# Designing a nanobody against a DUF4410 protein

The target is a DUF4410 domain-containing protein from Gammaproteobacteria.

Target sequence: MKRSFGLITLLSLFMLAGCATTPADVAGAGTQLETRQIQTREYDTLDKAMTMRSVIATLQDLGFTIDQADAELGTVTATRLHEYTMRMTVTVVQKEGRRISVRANARVGENSVTDANTYQDFFVVLDKAMFLTLHKVD

Starting nanobody, numbered sequentially along its chain: QVQLVESGGGLVRTGGSLRLSCAASGSTLGSNNVKWYRQAPGLQREWIATITPRFRNYYASSVEGRFTGSRENEETVYLYLNNLEPEDTAVYYCEVFDMETLGNYWGQGTQVTVSS

Every structure and outcome here comes from computer prediction rather than measurement.

## Trial 1

What happens when the binder takes S31T+T50Y+F55G+R56K, one swap in CDR1 and three in CDR2?

Prediction: The variant scores above the start and becomes the incumbent, the design on which further swaps are made. Thr50 has no steady partner, whereas the larger Tyr50 lies against target Gly63, Phe64 and Thr65 and hydrogen-bonds to the Phe64 backbone. Binder Phe97 also gains target Ala69. Removing Phe55 gives up packing against target Asp61, and none of Thr31, Gly55 and Lys56 holds a contact. Tyr50 is a plausible contributor, but the swaps cannot be credited separately.

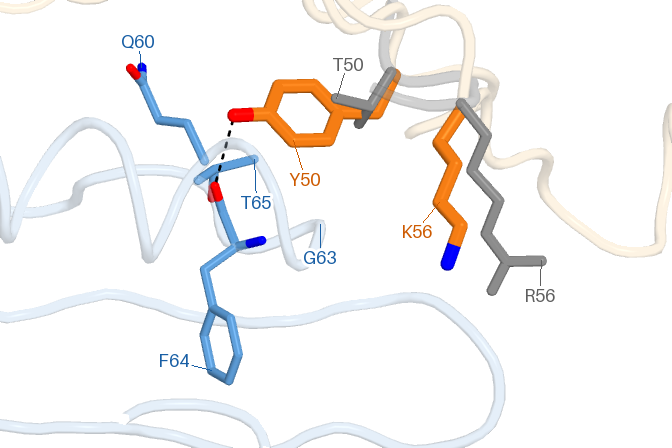
T50Y and R56K near target Gln60, Gly63, Phe64 and Thr65, with old side chains gray, new ones orange and target residues blue. These views use one predicted model apiece and draw its polar contacts as dashes; a bond that most other predictions lack is treated as absent in the text.

## Trial 2

How does T52L, a larger and fully nonpolar side chain in CDR2, fare?

Prediction: It scores far below the incumbent, so Thr52 stays. The threonine only grazes target Gln60, and with leucine the binder cannot be placed reliably. The contacts do not explain the drop.

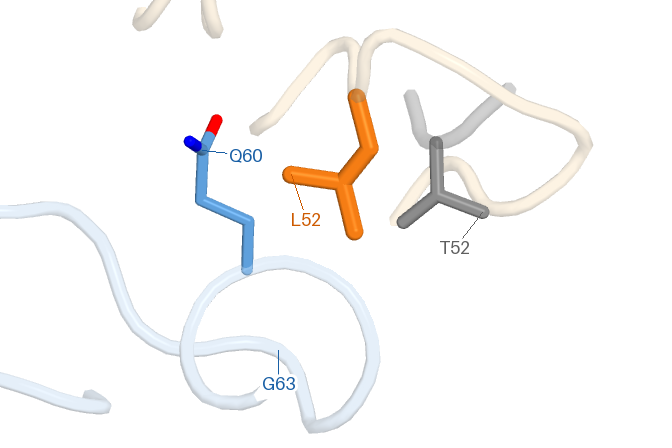
T52L beside target Gln60 and Gly63.

## Trial 3

What does L102Q do by putting a polar amide into CDR3?

Prediction: Binding is predicted to weaken greatly, and the swap is dropped. Leu102 rests against target Ala69, while the variant has no dependable pose. Glutamine may be a poor match for that nonpolar spot.

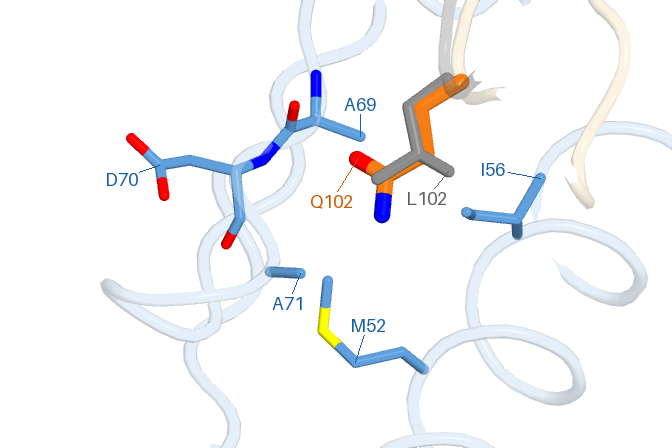
L102Q, overlaid on the earlier pose, near target Met52, Ile56 and Ala69.

## Trial 4

What follows when Y58I trades a CDR2 ring for a branched chain?

Prediction: The variant is predicted to bind more weakly, so Tyr58 remains. Tyrosine sits against target Gly63 and His82, which isoleucine hardly reaches. Packing is also lost between binder Trp47 and target His82, and between binder Arg54 and target Asp61. The broad ring probably helps seat this edge of the interface.

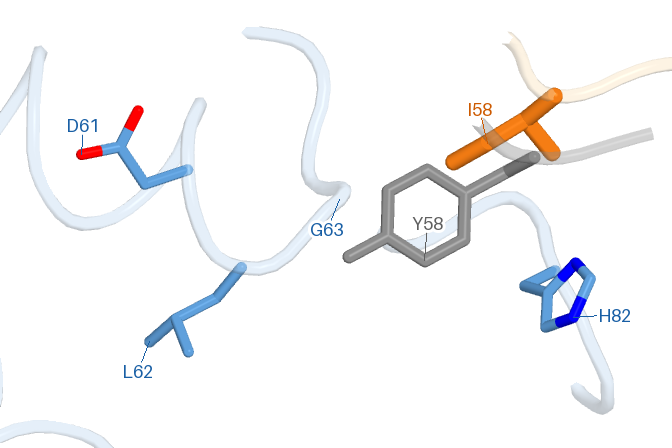
Y58I beside target Gly63 and His82.

## Trial 5

How does the design respond to N33Q, which lengthens a CDR1 amide by one carbon?

Prediction: The swap is expected to enhance affinity and joins the incumbent. Asn33 touches target Gln60 and hydrogen-bonds to its backbone. Gln33 bonds to both Gln60 and the backbone of target Ile66, while lying against Thr65 and Ile66. Binder Pro53 also settles against Gln60. The extra length appears to let one amide bridge the target's helix and strand.

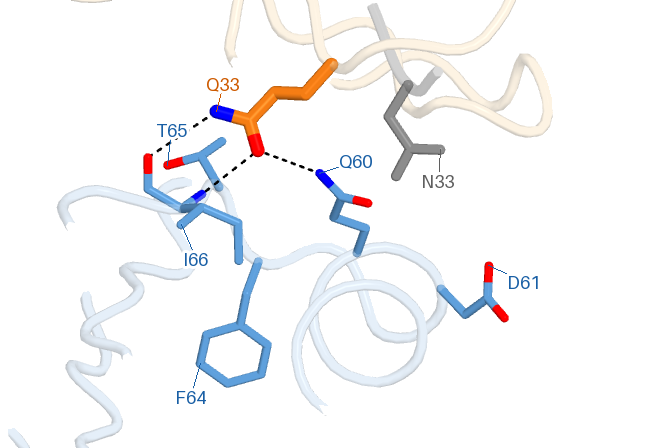
N33Q among target Gln60, Thr65 and Ile66.

## Trial 6

What comes of G55Y, which returns an aromatic ring to this CDR2 position?

Prediction: It scores below the incumbent, and Gly55 is retained. Unlike glycine, Tyr55 meets target Asp61, and binder Met99 gains target Ala57. However, binder Gln33 loses its hydrogen bonds to target Gln60 and Ile66, along with its Ile66 packing. The ring may shift the binder away from more valuable contacts.

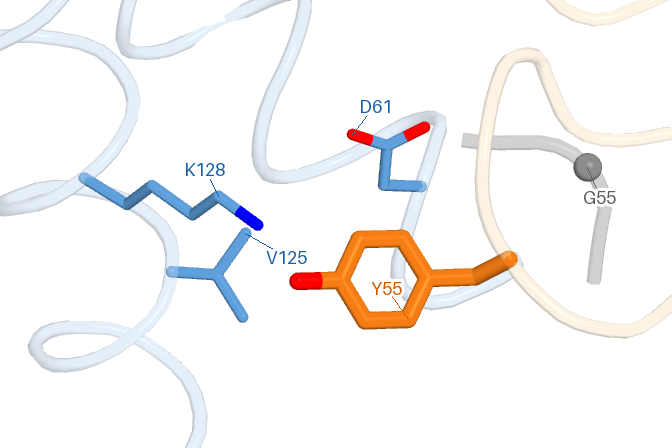
G55Y, with the old binder overlaid on the new pose, near target Asp61, Val125 and Lys128.

## Trial 7

What is the effect of N104R, a long, positively charged side chain in CDR3?

Prediction: A large loss of affinity is expected, so Asn104 stays. Asparagine hydrogen-bonds to the target backbone at Ile66 and Asp67, and arginine keeps only the Asp67 bond. A short amide seems better matched to this strand.

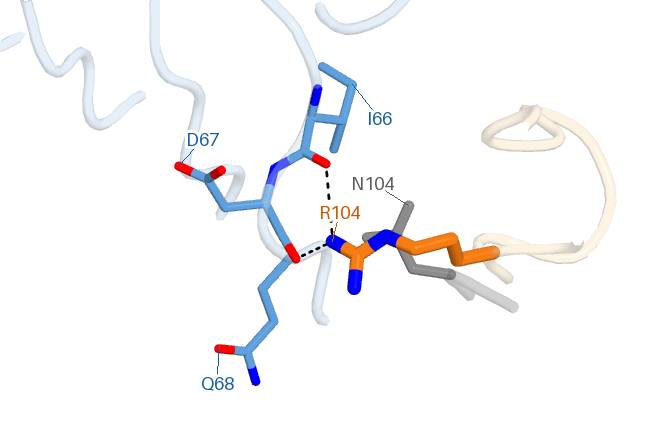
N104R beside target Ile66, Asp67 and Gln68.

## Trial 8

How does M99L, one nonpolar CDR3 residue for another, compare?

Prediction: It is predicted to weaken binding and is set aside. Met99 spans target Arg53 and Ile56 on a helix, but leucine touches only Ile56. Methionine's longer, unbranched chain probably supplies the reach to cover both.

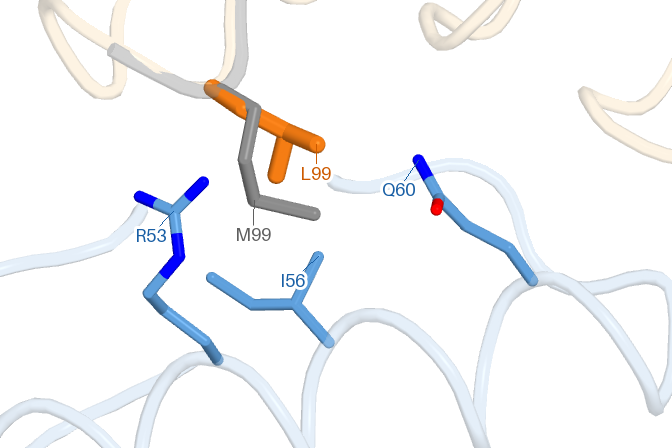
M99L near target Arg53, Ile56 and Gln60.

## Trial 9

What happens when Y58D places a small acidic residue in CDR2?

Prediction: The variant scores far below the incumbent, which keeps Tyr58. Asp58 still touches target His82 and adds a hydrogen bond to it, but leaves Gly63. Binder Gln33 loses its bond to target Gln60 and its packing with Ile66, and binder Tyr50 loses its bond to the target's Phe64 backbone. As with isoleucine, removing the ring seems to unsettle other contacts.

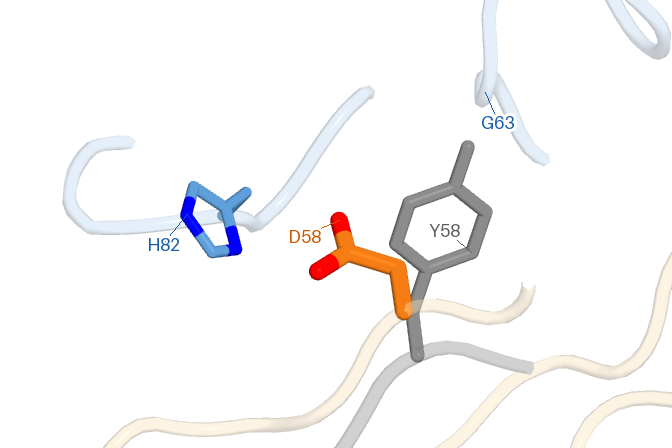
Y58D beside target Gly63 and His82.

## Trial 10

Where does Q33N+Y50T+T52S+K56R land, restoring three starting residues and trimming position 52?

Prediction: The set is expected to reduce affinity, and none of it is kept. Asn33 holds only the backbone of target Gln60, Thr50 loses all of the tyrosine's contacts, and Ser52 and Arg56 have no steady partner. Binder Pro53 and Arg54 lose packing too. This fits a need for reach at positions 33 and 50, though their shares are unresolved.

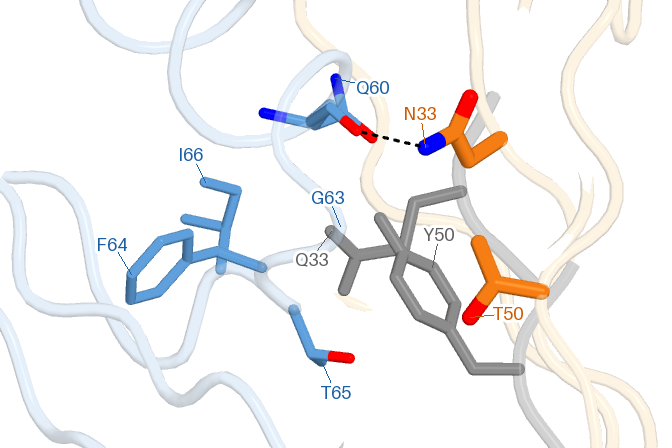
Q33N and Y50T near target Gln60, Phe64, Thr65 and Ile66.

## Trial 11

What does F97N do by exchanging a CDR3 ring for a small amide?

Prediction: The variant is predicted to bind much more weakly, so Phe97 stays. The ring covers target Ile56, Ile66 and Ala69, whereas asparagine merely brushes Ile66. Binder Met99 loses target Ile56, and binder Asn104 loses its backbone bonds, although binder Tyr58 gains one to target Asp61. This nonpolar patch likely needs a large hydrophobic partner.

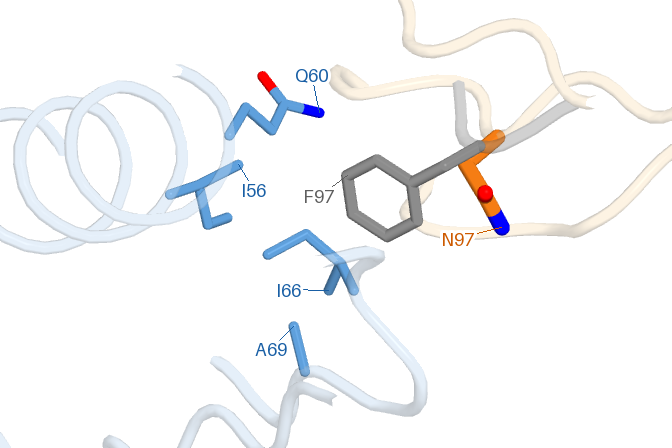
F97N among target Ile56, Ile66 and Ala69.

## Trial 12

How does T52L in CDR2 fare on the present incumbent?

Prediction: It is predicted to strengthen binding and is carried forward. Where Thr52 skims target Gln60, Leu52 nestles against target Gly63 and Thr65. In exchange, binder Tyr50 gives up its bond and packing with target Phe64, and binder Arg54 loses packing with Asp61 while keeping their salt bridge.

The same swap scores far below the incumbent in trial 2, and the two backgrounds differ only by N33Q. Gln33 may steady a pose in which leucine fits, so a swap can be worth retesting once its surroundings change.

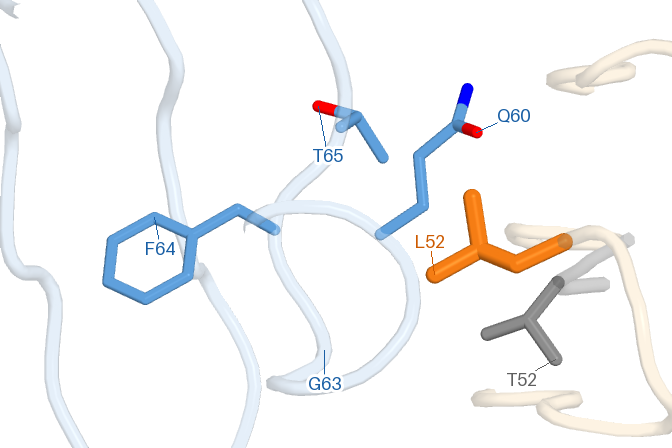
T52L near target Gln60, Gly63, Phe64 and Thr65.

## Trial 13

What follows when P53R replaces a rigid CDR2 residue with a flexible, charged one?

Prediction: The design falls far below the incumbent, and Pro53 remains. Proline leans on target Gln60, while the new arginine forms a salt bridge with target Asp61. Binder Tyr50 gains target Gly63, and binder Asn104 gains a bond to the Ile66 backbone. Yet binder Leu52 loses Gly63 and Thr65, and binder Gln33 loses its Ile66 packing. Proline may hold the loop in a shape that matters more than the added charge pair.

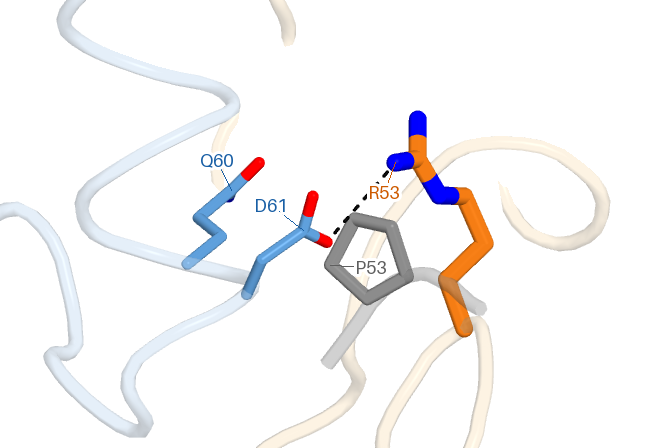
P53R beside target Gln60 and Asp61.

## Trial 14

How does Y50W+L52I+Y58F+F97Y perform, with each CDR2 or CDR3 swap bringing in a chemical relative?

Prediction: Affinity is expected to drop sharply, and the incumbent stands. The original residues together cover much of the target site, including Ile56, Gly63, Thr65, Leu81 and His82. The variant yields no trustworthy pose, so no single swap can be blamed.

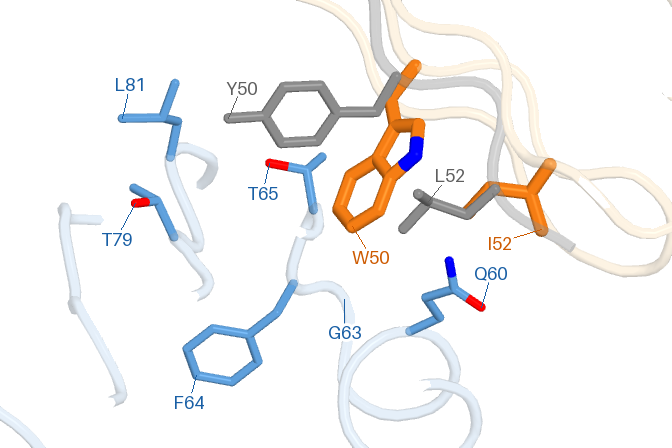
Y50W and L52I, overlaid on the earlier pose, near target Gly63, Thr65 and Leu81.

## Trial 15

What about F97M, which gives this CDR3 position a flexible nonpolar chain?

Prediction: It scores far below the incumbent and is discarded. Phe97 sits on target Ile56, Ile66 and Ala69, but the methionine variant's placement is too uncertain to read contacts from. Being hydrophobic is apparently not enough here.

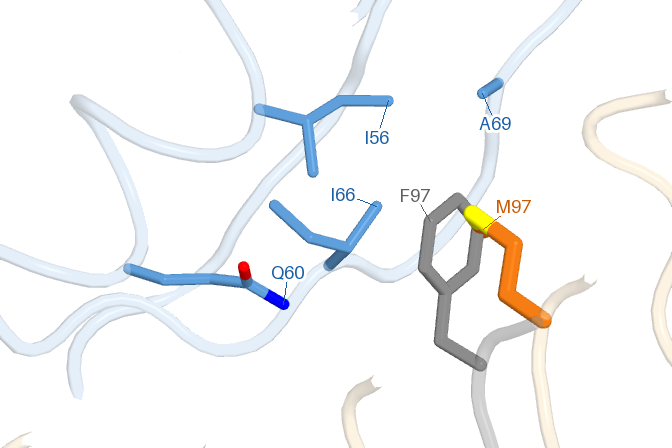
F97M among target Ile56, Ile66 and Ala69.

## Trial 16

What results from Q33N+L52Y+P53V+M99V, which alters all three CDRs?

Prediction: Much weaker binding is predicted, so the incumbent is unchanged. The swaps replace the Gln33 bridge and the residues resting on target Gly63, Thr65, Gln60, Arg53 and Ile56. No reliable pose emerges, leaving the cause unassigned.

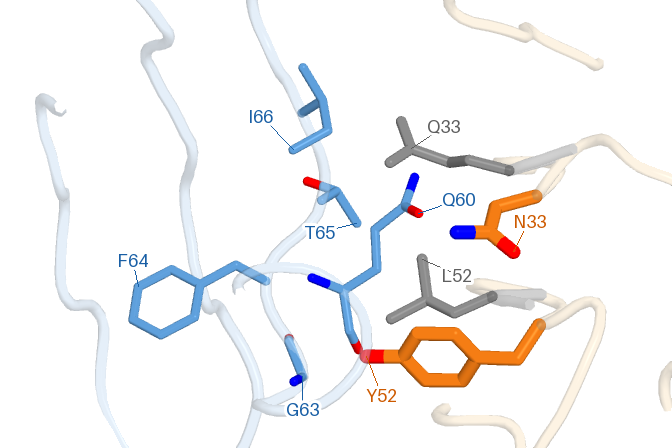
L52Y and Q33N, overlaid on the earlier pose, near target Gln60, Gly63, Thr65 and Ile66.

## Trial 17

How does F97L, a branched nonpolar residue in CDR3, compare with the ring?

Prediction: It is expected to reduce affinity greatly, and Phe97 is kept. Leucine retains target Ile56 and Ile66 but misses Ala69. Binder Lys35 gains a bond to the Ile66 backbone, and binder Leu102 meets target Ala49 and Met52. Meanwhile, binder Gln33 loses target Thr65, Leu52 loses target Gly63, and Arg54 loses its salt bridge. The smaller side chain may let the whole binder shift.

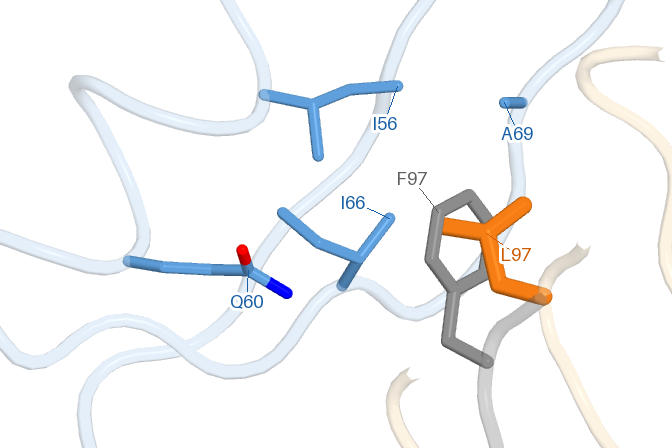
F97L among target Ile56, Ile66 and Ala69.

## What the target wants

The best design comes from trial 12 and scores far above the start, with a confidently predicted interface. It carries S31T+N33Q+T50Y+T52L+F55G+R56K.

Final sequence: QVQLVESGGGLVRTGGSLRLSCAASGSTLGTNQVKWYRQAPGLQREWIAYILPRGKNYYASSVEGRFTGSRENEETVYLYLNNLEPEDTAVYYCEVFDMETLGNYWGQGTQVTVSS

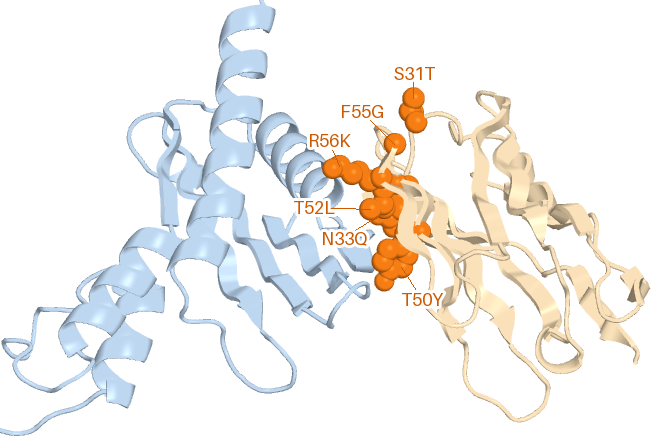
The final complex, with the target pale blue, the binder pale orange and side chains that differ from the start as orange spheres.

In the binder's CDR3, the predictions favor phenylalanine at 97 over target Ile56, Ile66 and Ala69, and a long methionine at 99 across target Arg53 and Ile56. They also prefer leucine to glutamine at 102, and a short amide at 104 to bond with the target backbone at Asp67.

In CDR1, they favor Gln33, which links target Gln60 to Ile66. In CDR2, they favor Tyr50 against target Thr65 and Leu81, Pro53 against Gln60, and Tyr58 against Gly63 and His82. Leu52 covers target Gly63 and Thr65, but is favored only with Gln33 in place. Binder Arg54 pairs with target Asp61 and framework Trp47 touches target Leu81, though neither is tested by a swap.

The predictions disfavor removing the rings at 58 and 97, putting arginine at 53 or 104, and replacing Gly55 with tyrosine. A new hydrogen bond or salt bridge is no assurance of a predicted gain when established contacts are lost along with it.